# Fitting a nanobody to a *Paenibacillus illinoisensis* Ig domain protein

The surface covered by this nanobody (VHH) is a patch of helices and loops on an Ig domain protein from *Paenibacillus illinoisensis*. It offers nonpolar side chains, accessible backbone and many charged groups. All structures here are generated by modelling, and the effects on binding are predicted from them rather than measured.

Target: MVAFTLNNVGAAQAVVGGKYDASTKMFEFNMQQNGMFGVLGVNVAFKDLINVNWAVEGIEALAARGAIEGTGAGEFNPTSQVTRAEFLKTLMNSFDLLDETAKPSFSDVKEGTWYSTTIASAHKLGIVKGNADGSFGPNEPITREEMAVMIYRLAGNLNVTLPSEGEEVSAKFADLKNLSLESSAAIEAVRKGGLITGMPDGRFDPKGQTTRAQAVTVIYRLLTNLEK

Starting binder: QVQLQESGGGLVQAGGSLRLSCAASGNVDSIYMSGWYRQAPGKEREFVAGIRGRSTVYADSVKGRFTISRDNAKNTVYLQMNSLKPEDTAVYYCAALDRDTYYDYWGQGTQVTVSS

Numbering is sequential along each chain, not by an antibody scheme. Residues numbered 129 or higher all belong to the target. Each round edits the best design so far, called the current lead.

## CDR contacts with the target's helices and loops

Round 1 combines V57K and Y102W. The binder's Val57, in CDR2, rests against target Ala185, Glu188 and Ala189, while Tyr102, in CDR3, lies against target Lys129. On a quick assessment, the pair is predicted to hurt binding greatly. No reliable placement emerges, so new contacts are unknown. Either larger side chain may fit poorly.

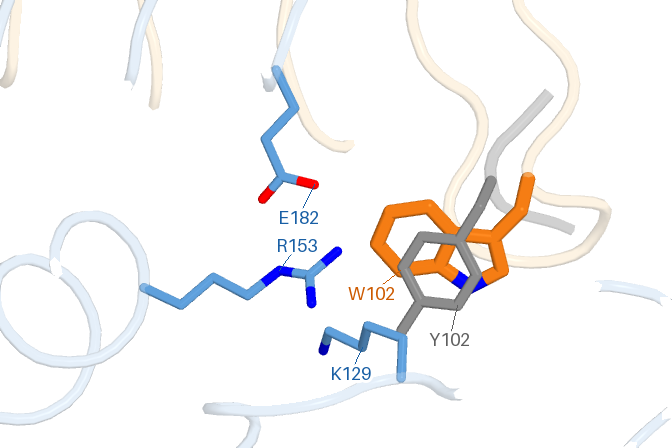
Y102W is overlaid on the earlier pose, with the old side chain gray, the new one orange, and target Lys129, Arg153 and Glu182 blue. The close-ups each come from a single predicted structure, whose polar contacts are dashed; the discussion ignores those that don't recur across predictions.

Round 2 makes Y32N in CDR1, where Tyr32 grazes target Asn157 and Glu182. For this variant, the modelled interface binds worse. Asn32 holds no steady contact, although binder Arg52 gains a salt bridge to Glu182. The contacts do not readily explain the decline.

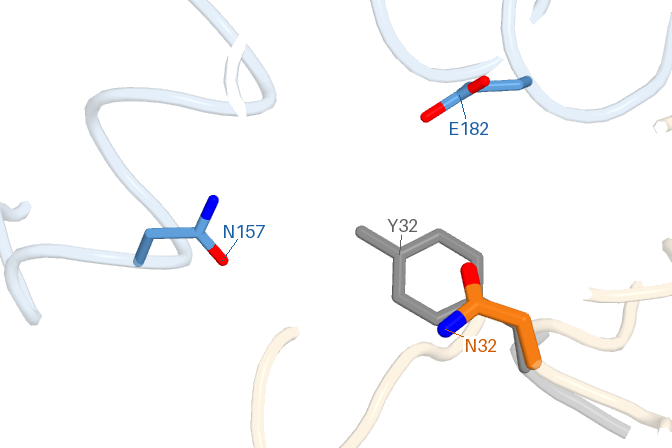
Y32N is shown near target Asn157 and Glu182.

Round 3 pairs A59G with D104V. Ala59 in CDR2 brushes target Glu188, and Asp104 in CDR3 hydrogen-bonds to the backbone of target Leu181. Introduced together, the edits are predicted to impair binding severely. The binder's position is uncertain. Valine's side chain cannot hydrogen-bond, which may matter, but neither edit is isolated.

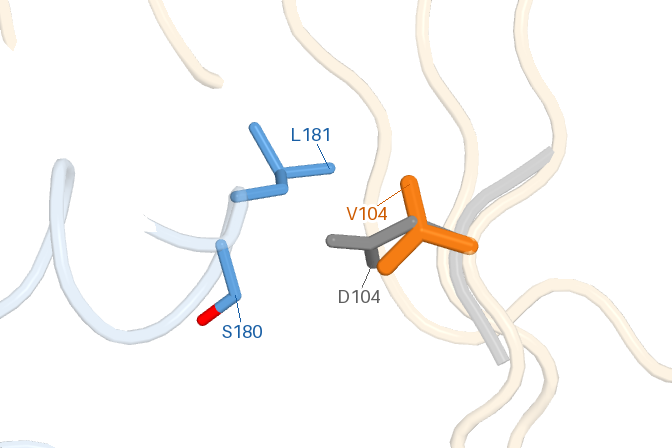
D104V is overlaid on the earlier pose beside target Ser180 and Leu181.

Round 4 makes Y102E and D104V, replacing the ring against target Lys129 and the carboxylate bonded to Leu181. Predicted affinity is far lower than the current lead's. No dependable complex forms in the model, suggesting that any attraction between glutamate and Lys129 cannot offset what is removed.

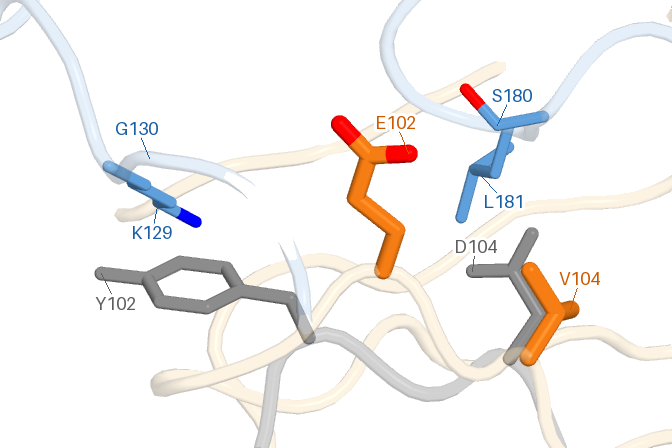
Y102E and D104V appear with target Lys129, Gly130, Ser180 and Leu181.

Round 5 makes Y32I, again replacing the tyrosine that skims target Asn157 and Glu182. On evaluation, it neither helps nor hurts predicted binding appreciably and is not kept. Ile32 has no lasting contact. Binder Arg52 gains a salt bridge to Glu182 and loses its hydrogen bond to the target's Tyr152 backbone, possibly an even trade.

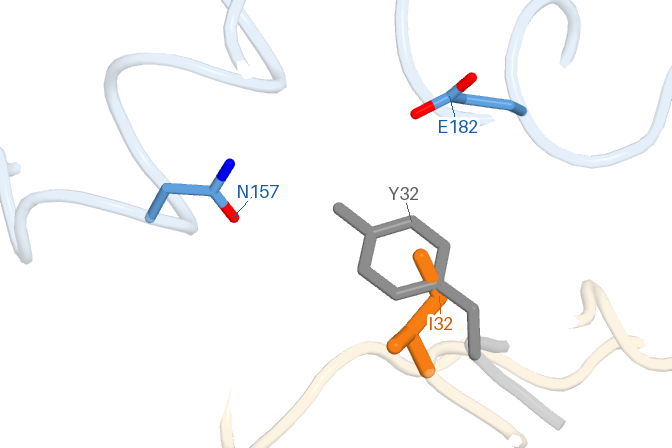
Y32I is shown near target Asn157 and Glu182.

## CDR1 and the surface around target Leu181

Round 6 combines M33L and Y102F. Met33 in CDR1 nestles against target Tyr152, Leu181 and Glu182, while Tyr102 meets Lys129. This binder is predicted to be a far weaker candidate than the current lead, still the starting design. With no trustworthy pose, contacts cannot show which edit is responsible.

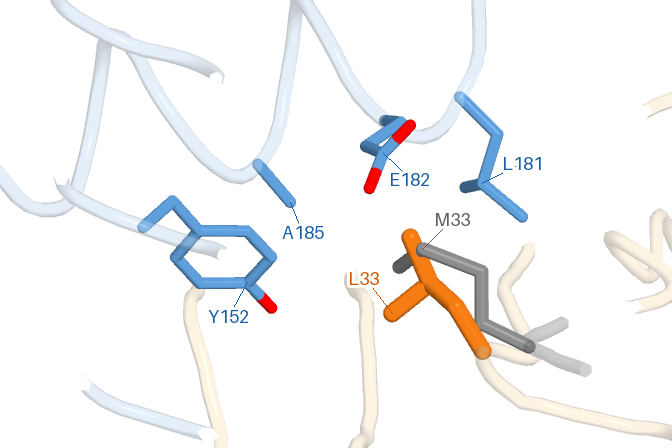
M33L appears among target Tyr152, Leu181, Glu182 and Ala185.

Round 7 combines M33L and A59G, changing the same methionine and the alanine that brushes target Glu188. The prediction suggests that the pair helps binding, and it becomes the current lead. Leu33 keeps methionine's partners and adds target Ala185, while Gly59 still only grazes Glu188. Elsewhere, the backbone of binder Thr56 gains a hydrogen bond to target Lys192, and binder Asp60 settles against Lys172.

Branched leucine may fill the nonpolar patch better, or flexible glycine may let its neighbours adjust. Because M33L is tolerated here, suspicion for round 6 shifts toward Y102F.

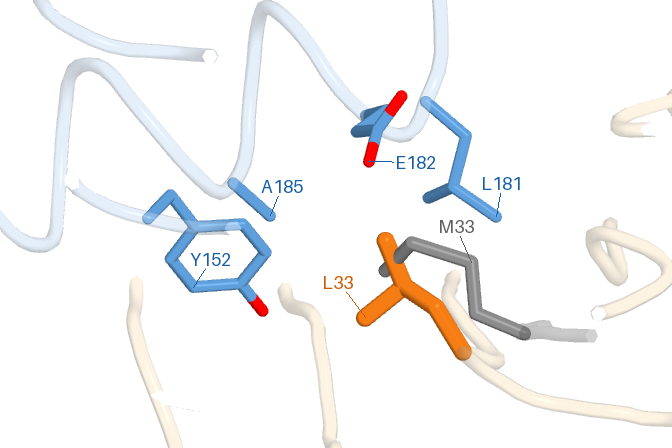
M33L is shown with target Tyr152, Leu181, Glu182 and Ala185.

Round 8 makes G35D in CDR1, where Gly35 lightly touches target Leu181. For this variant, the interface is predicted to bind far worse. It has no settled pose. Aspartate plausibly forces bulk and charge into a tight space beside the hydrophobic leucine.

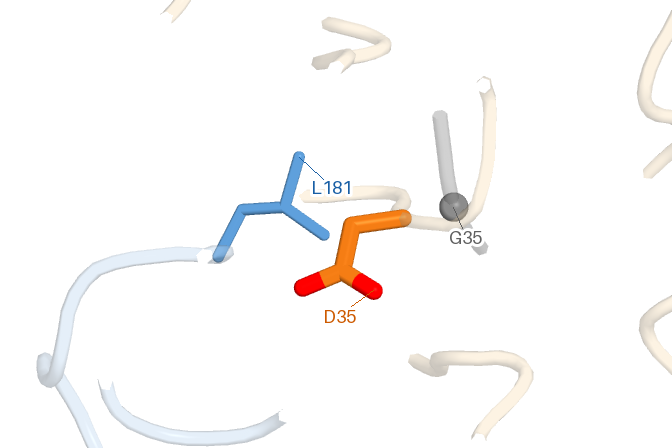
G35D appears beside target Leu181.

Round 9 makes V28T and Y32L in CDR1. Val28 has no steady target contact, and Tyr32 now skims target Tyr152, Arg153, Asn157 and Glu182. Introduced into this binder, the edits improve predicted binding, and both are carried forward. Neither new residue holds a contact, but binder Arg52 exchanges its hydrogen bond to the Tyr152 backbone for one to Asn157. The benefit may therefore be indirect, and it cannot be assigned to either edit.

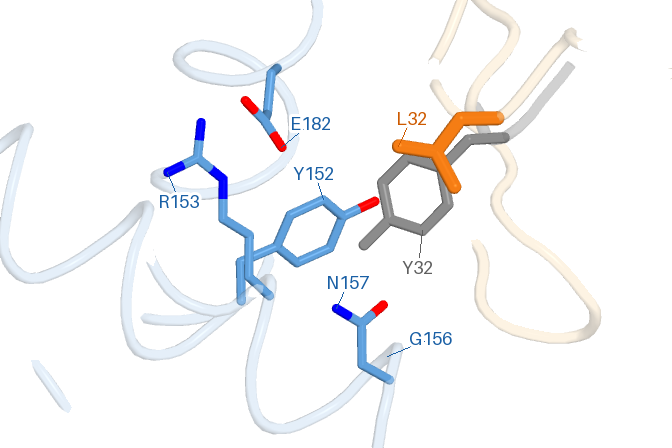
Y32L is shown with target Tyr152, Arg153, Gly156, Asn157 and Glu182.

Round 10 makes D104S, replacing the aspartate bonded to the target's Leu181 backbone. Computed affinity is far lower than the current lead's. The binder cannot be placed reliably. Serine, like valine earlier, lacks aspartate's charge and reach, either of which may be important here.

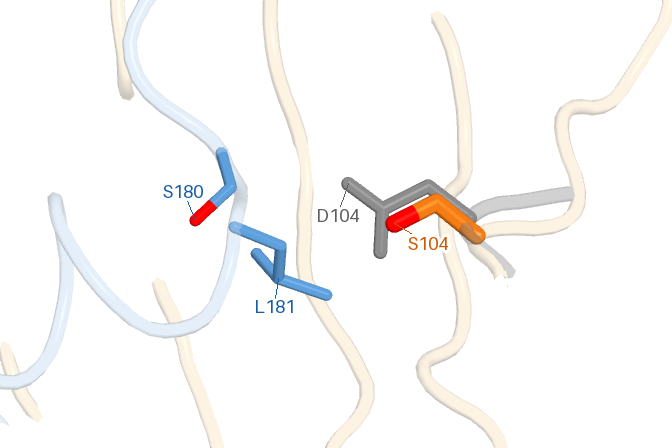
D104S appears beside target Ser180 and Leu181.

Round 11 pairs L33F with V57G. Leu33 now presses on target Leu181, Glu182 and Ala185, and Val57 on Ala185, Glu188 and Ala189. On evaluation, the pair hurts predicted binding badly. The model finds no convincing arrangement. Phenylalanine may crowd its site, or glycine may leave a gap against the helix.

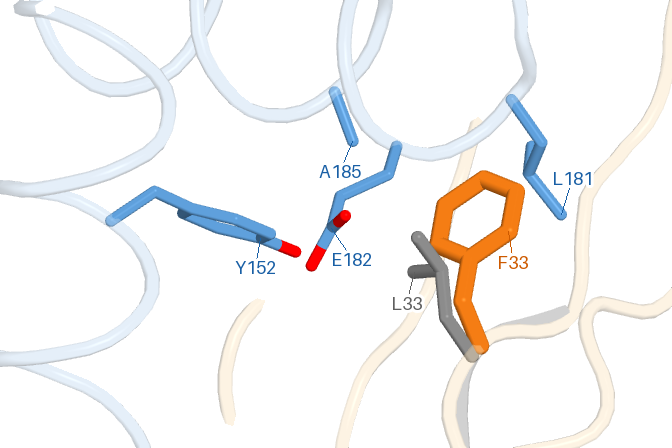
L33F is overlaid on the earlier pose among target Tyr152, Leu181, Glu182 and Ala185.

## The loops around target Tyr152 and Glu182

Round 12 makes R52S and G59N in CDR2. Arg52 leans on target Tyr152 and hydrogen-bonds to Asn157, while Gly59 brushes Glu188. The resulting binder is expected to be much weaker than the current lead. Its contacts are unresolved. Serine is probably too short to replace arginine, though Asn59 may also contribute.

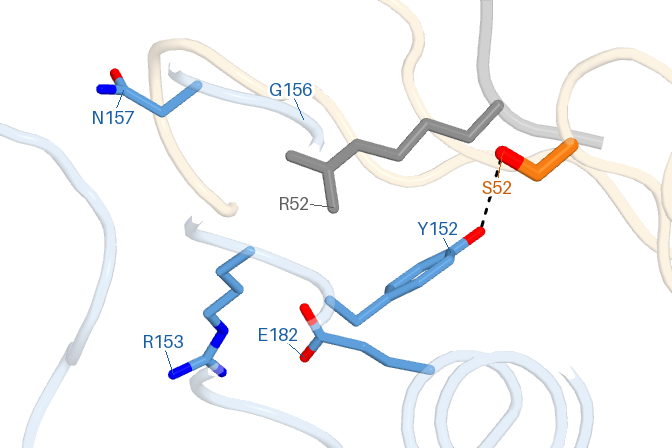
R52S is shown with target Tyr152, Arg153, Gly156, Asn157 and Glu182.

Round 13 combines L33S and Y102F. Leu33 sits against target Leu181, Glu182 and Ala185, while Tyr102 now touches Lys129 and Glu182, hydrogen-bonding to the latter. The prediction suggests that the pair hurts binding sharply. No clear pose results. Lost nonpolar packing at position 33 and the missing hydroxyl at 102 are both plausible causes.

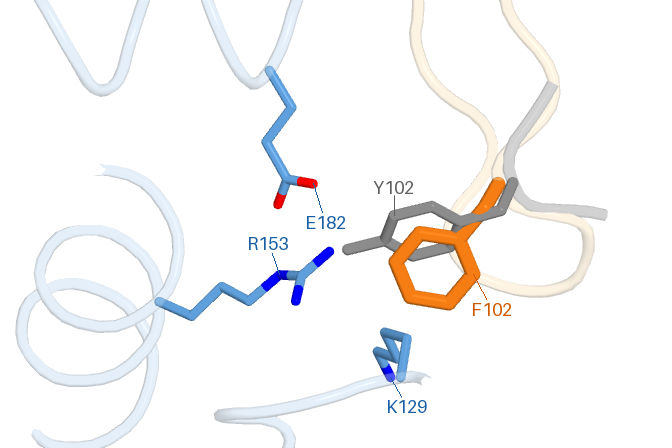
Y102F is overlaid on the earlier pose near target Lys129, Arg153 and Glu182.

Round 14 makes R99Y in CDR3, where Arg99 has no lasting target contact. For this variant, the modelled interface binds better, and it becomes the current lead. Tyr99 hydrogen-bonds to target Glu182, whose carboxylate suits a hydroxyl donor, and this likely explains the gain. Binder Asp104 meanwhile loses its bond to Leu181, so that bond alone may not explain round 10.

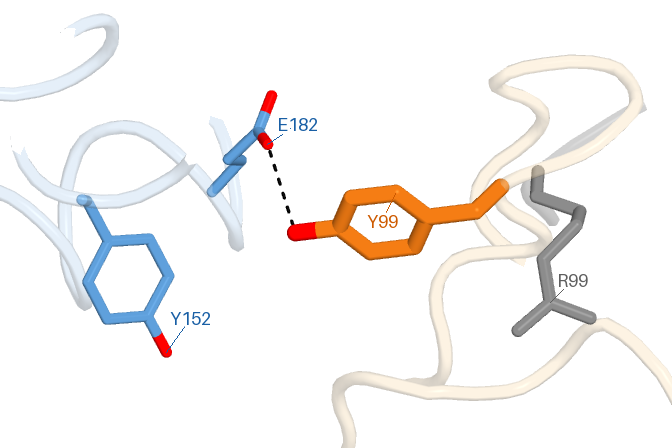
R99Y appears with target Tyr152 and Glu182.

Round 15 pairs G35V with Y102I. Gly35 grazes target Leu181, and Tyr102 now rests on Lys129 and Arg153, hydrogen-bonding to the arginine. When introduced, these edits greatly impair predicted binding. No dependable placement remains. Valine may crowd position 35, as proposed for aspartate, and isoleucine supplies neither ring nor hydroxyl.

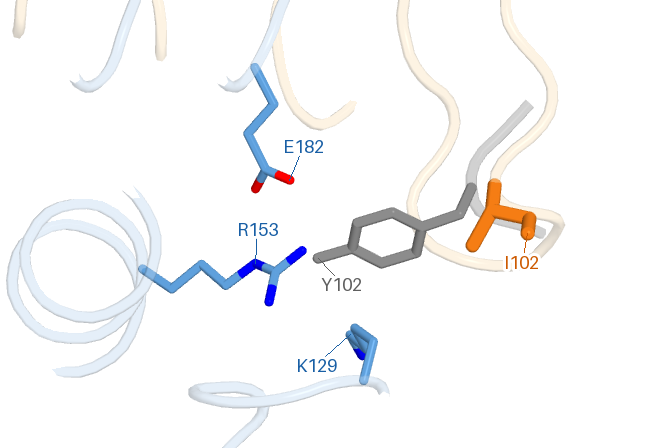
Y102I is overlaid on the earlier pose near target Lys129, Arg153 and Glu182.

Round 16 makes R52L and Y99L. Arg52 lies against target Tyr152 and Gly156 and hydrogen-bonds to Asn157, while Tyr99 bonds to Glu182. Predicted affinity falls far below the current lead's. The geometry is uncertain, but leucine's side chain can make neither hydrogen bond, a likely reason for the loss.

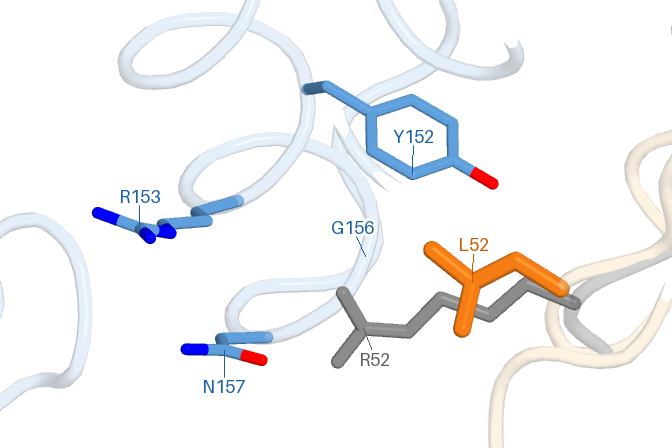
R52L is shown with target Tyr152, Arg153, Gly156 and Asn157.

## The whole interface

The best design comes from round 14 and carries V28T, Y32L, M33L, A59G and R99Y. It is predicted to bind far better than the start, through a confidently modelled interface.

Final binder: QVQLQESGGGLVQAGGSLRLSCAASGNTDSILLSGWYRQAPGKEREFVAGIRGRSTVYGDSVKGRFTISRDNAKNTVYLQMNSLKPEDTAVYYCAALDYDTYYDYWGQGTQVTVSS

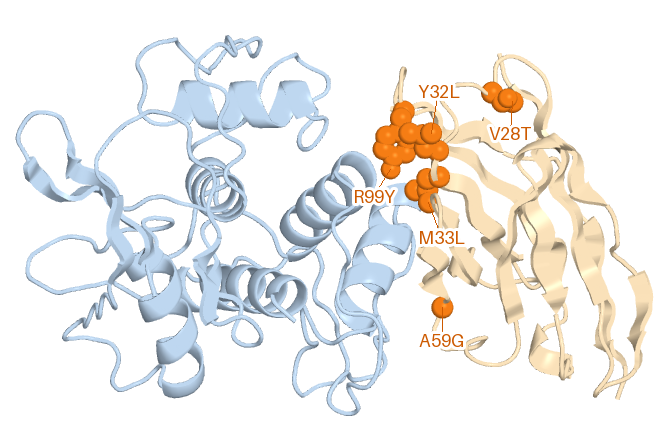
The final complex shows the target in pale blue and the binder in pale orange, with side chains that differ from the start as orange spheres.

The predictions favor medium-sized nonpolar side chains, binder Leu33 and Val57, over the target's Leu181, Ala185 and Ala189. Around them they favor hydrogen-bonding side chains with reach: Arg52 toward target Asn157, Tyr99 toward Glu182, and Tyr102 toward Arg153. Aspartate is preferred at binder position 104, while position 32 accepts an aliphatic residue without needing a contact.

The binder's framework also carries the modelled interface, although no edit tests it. Tyr37 hydrogen-bonds to target Ser184 and the backbone from Leu179 to Leu181, and Phe47 covers Ser184 and Glu188. Glu44 bonds to target Asn178, while Asp60 and Lys63 form salt bridges with Arg191 and Glu188, respectively.

Single edits argue against Asn32, Asp35 and Ser104 in the binder. With less certainty, since the edits come in pairs, the predictions also disfavor valine at 35, an aromatic or small polar residue at 33, and replacing Arg52, Val57, Tyr99 or Tyr102.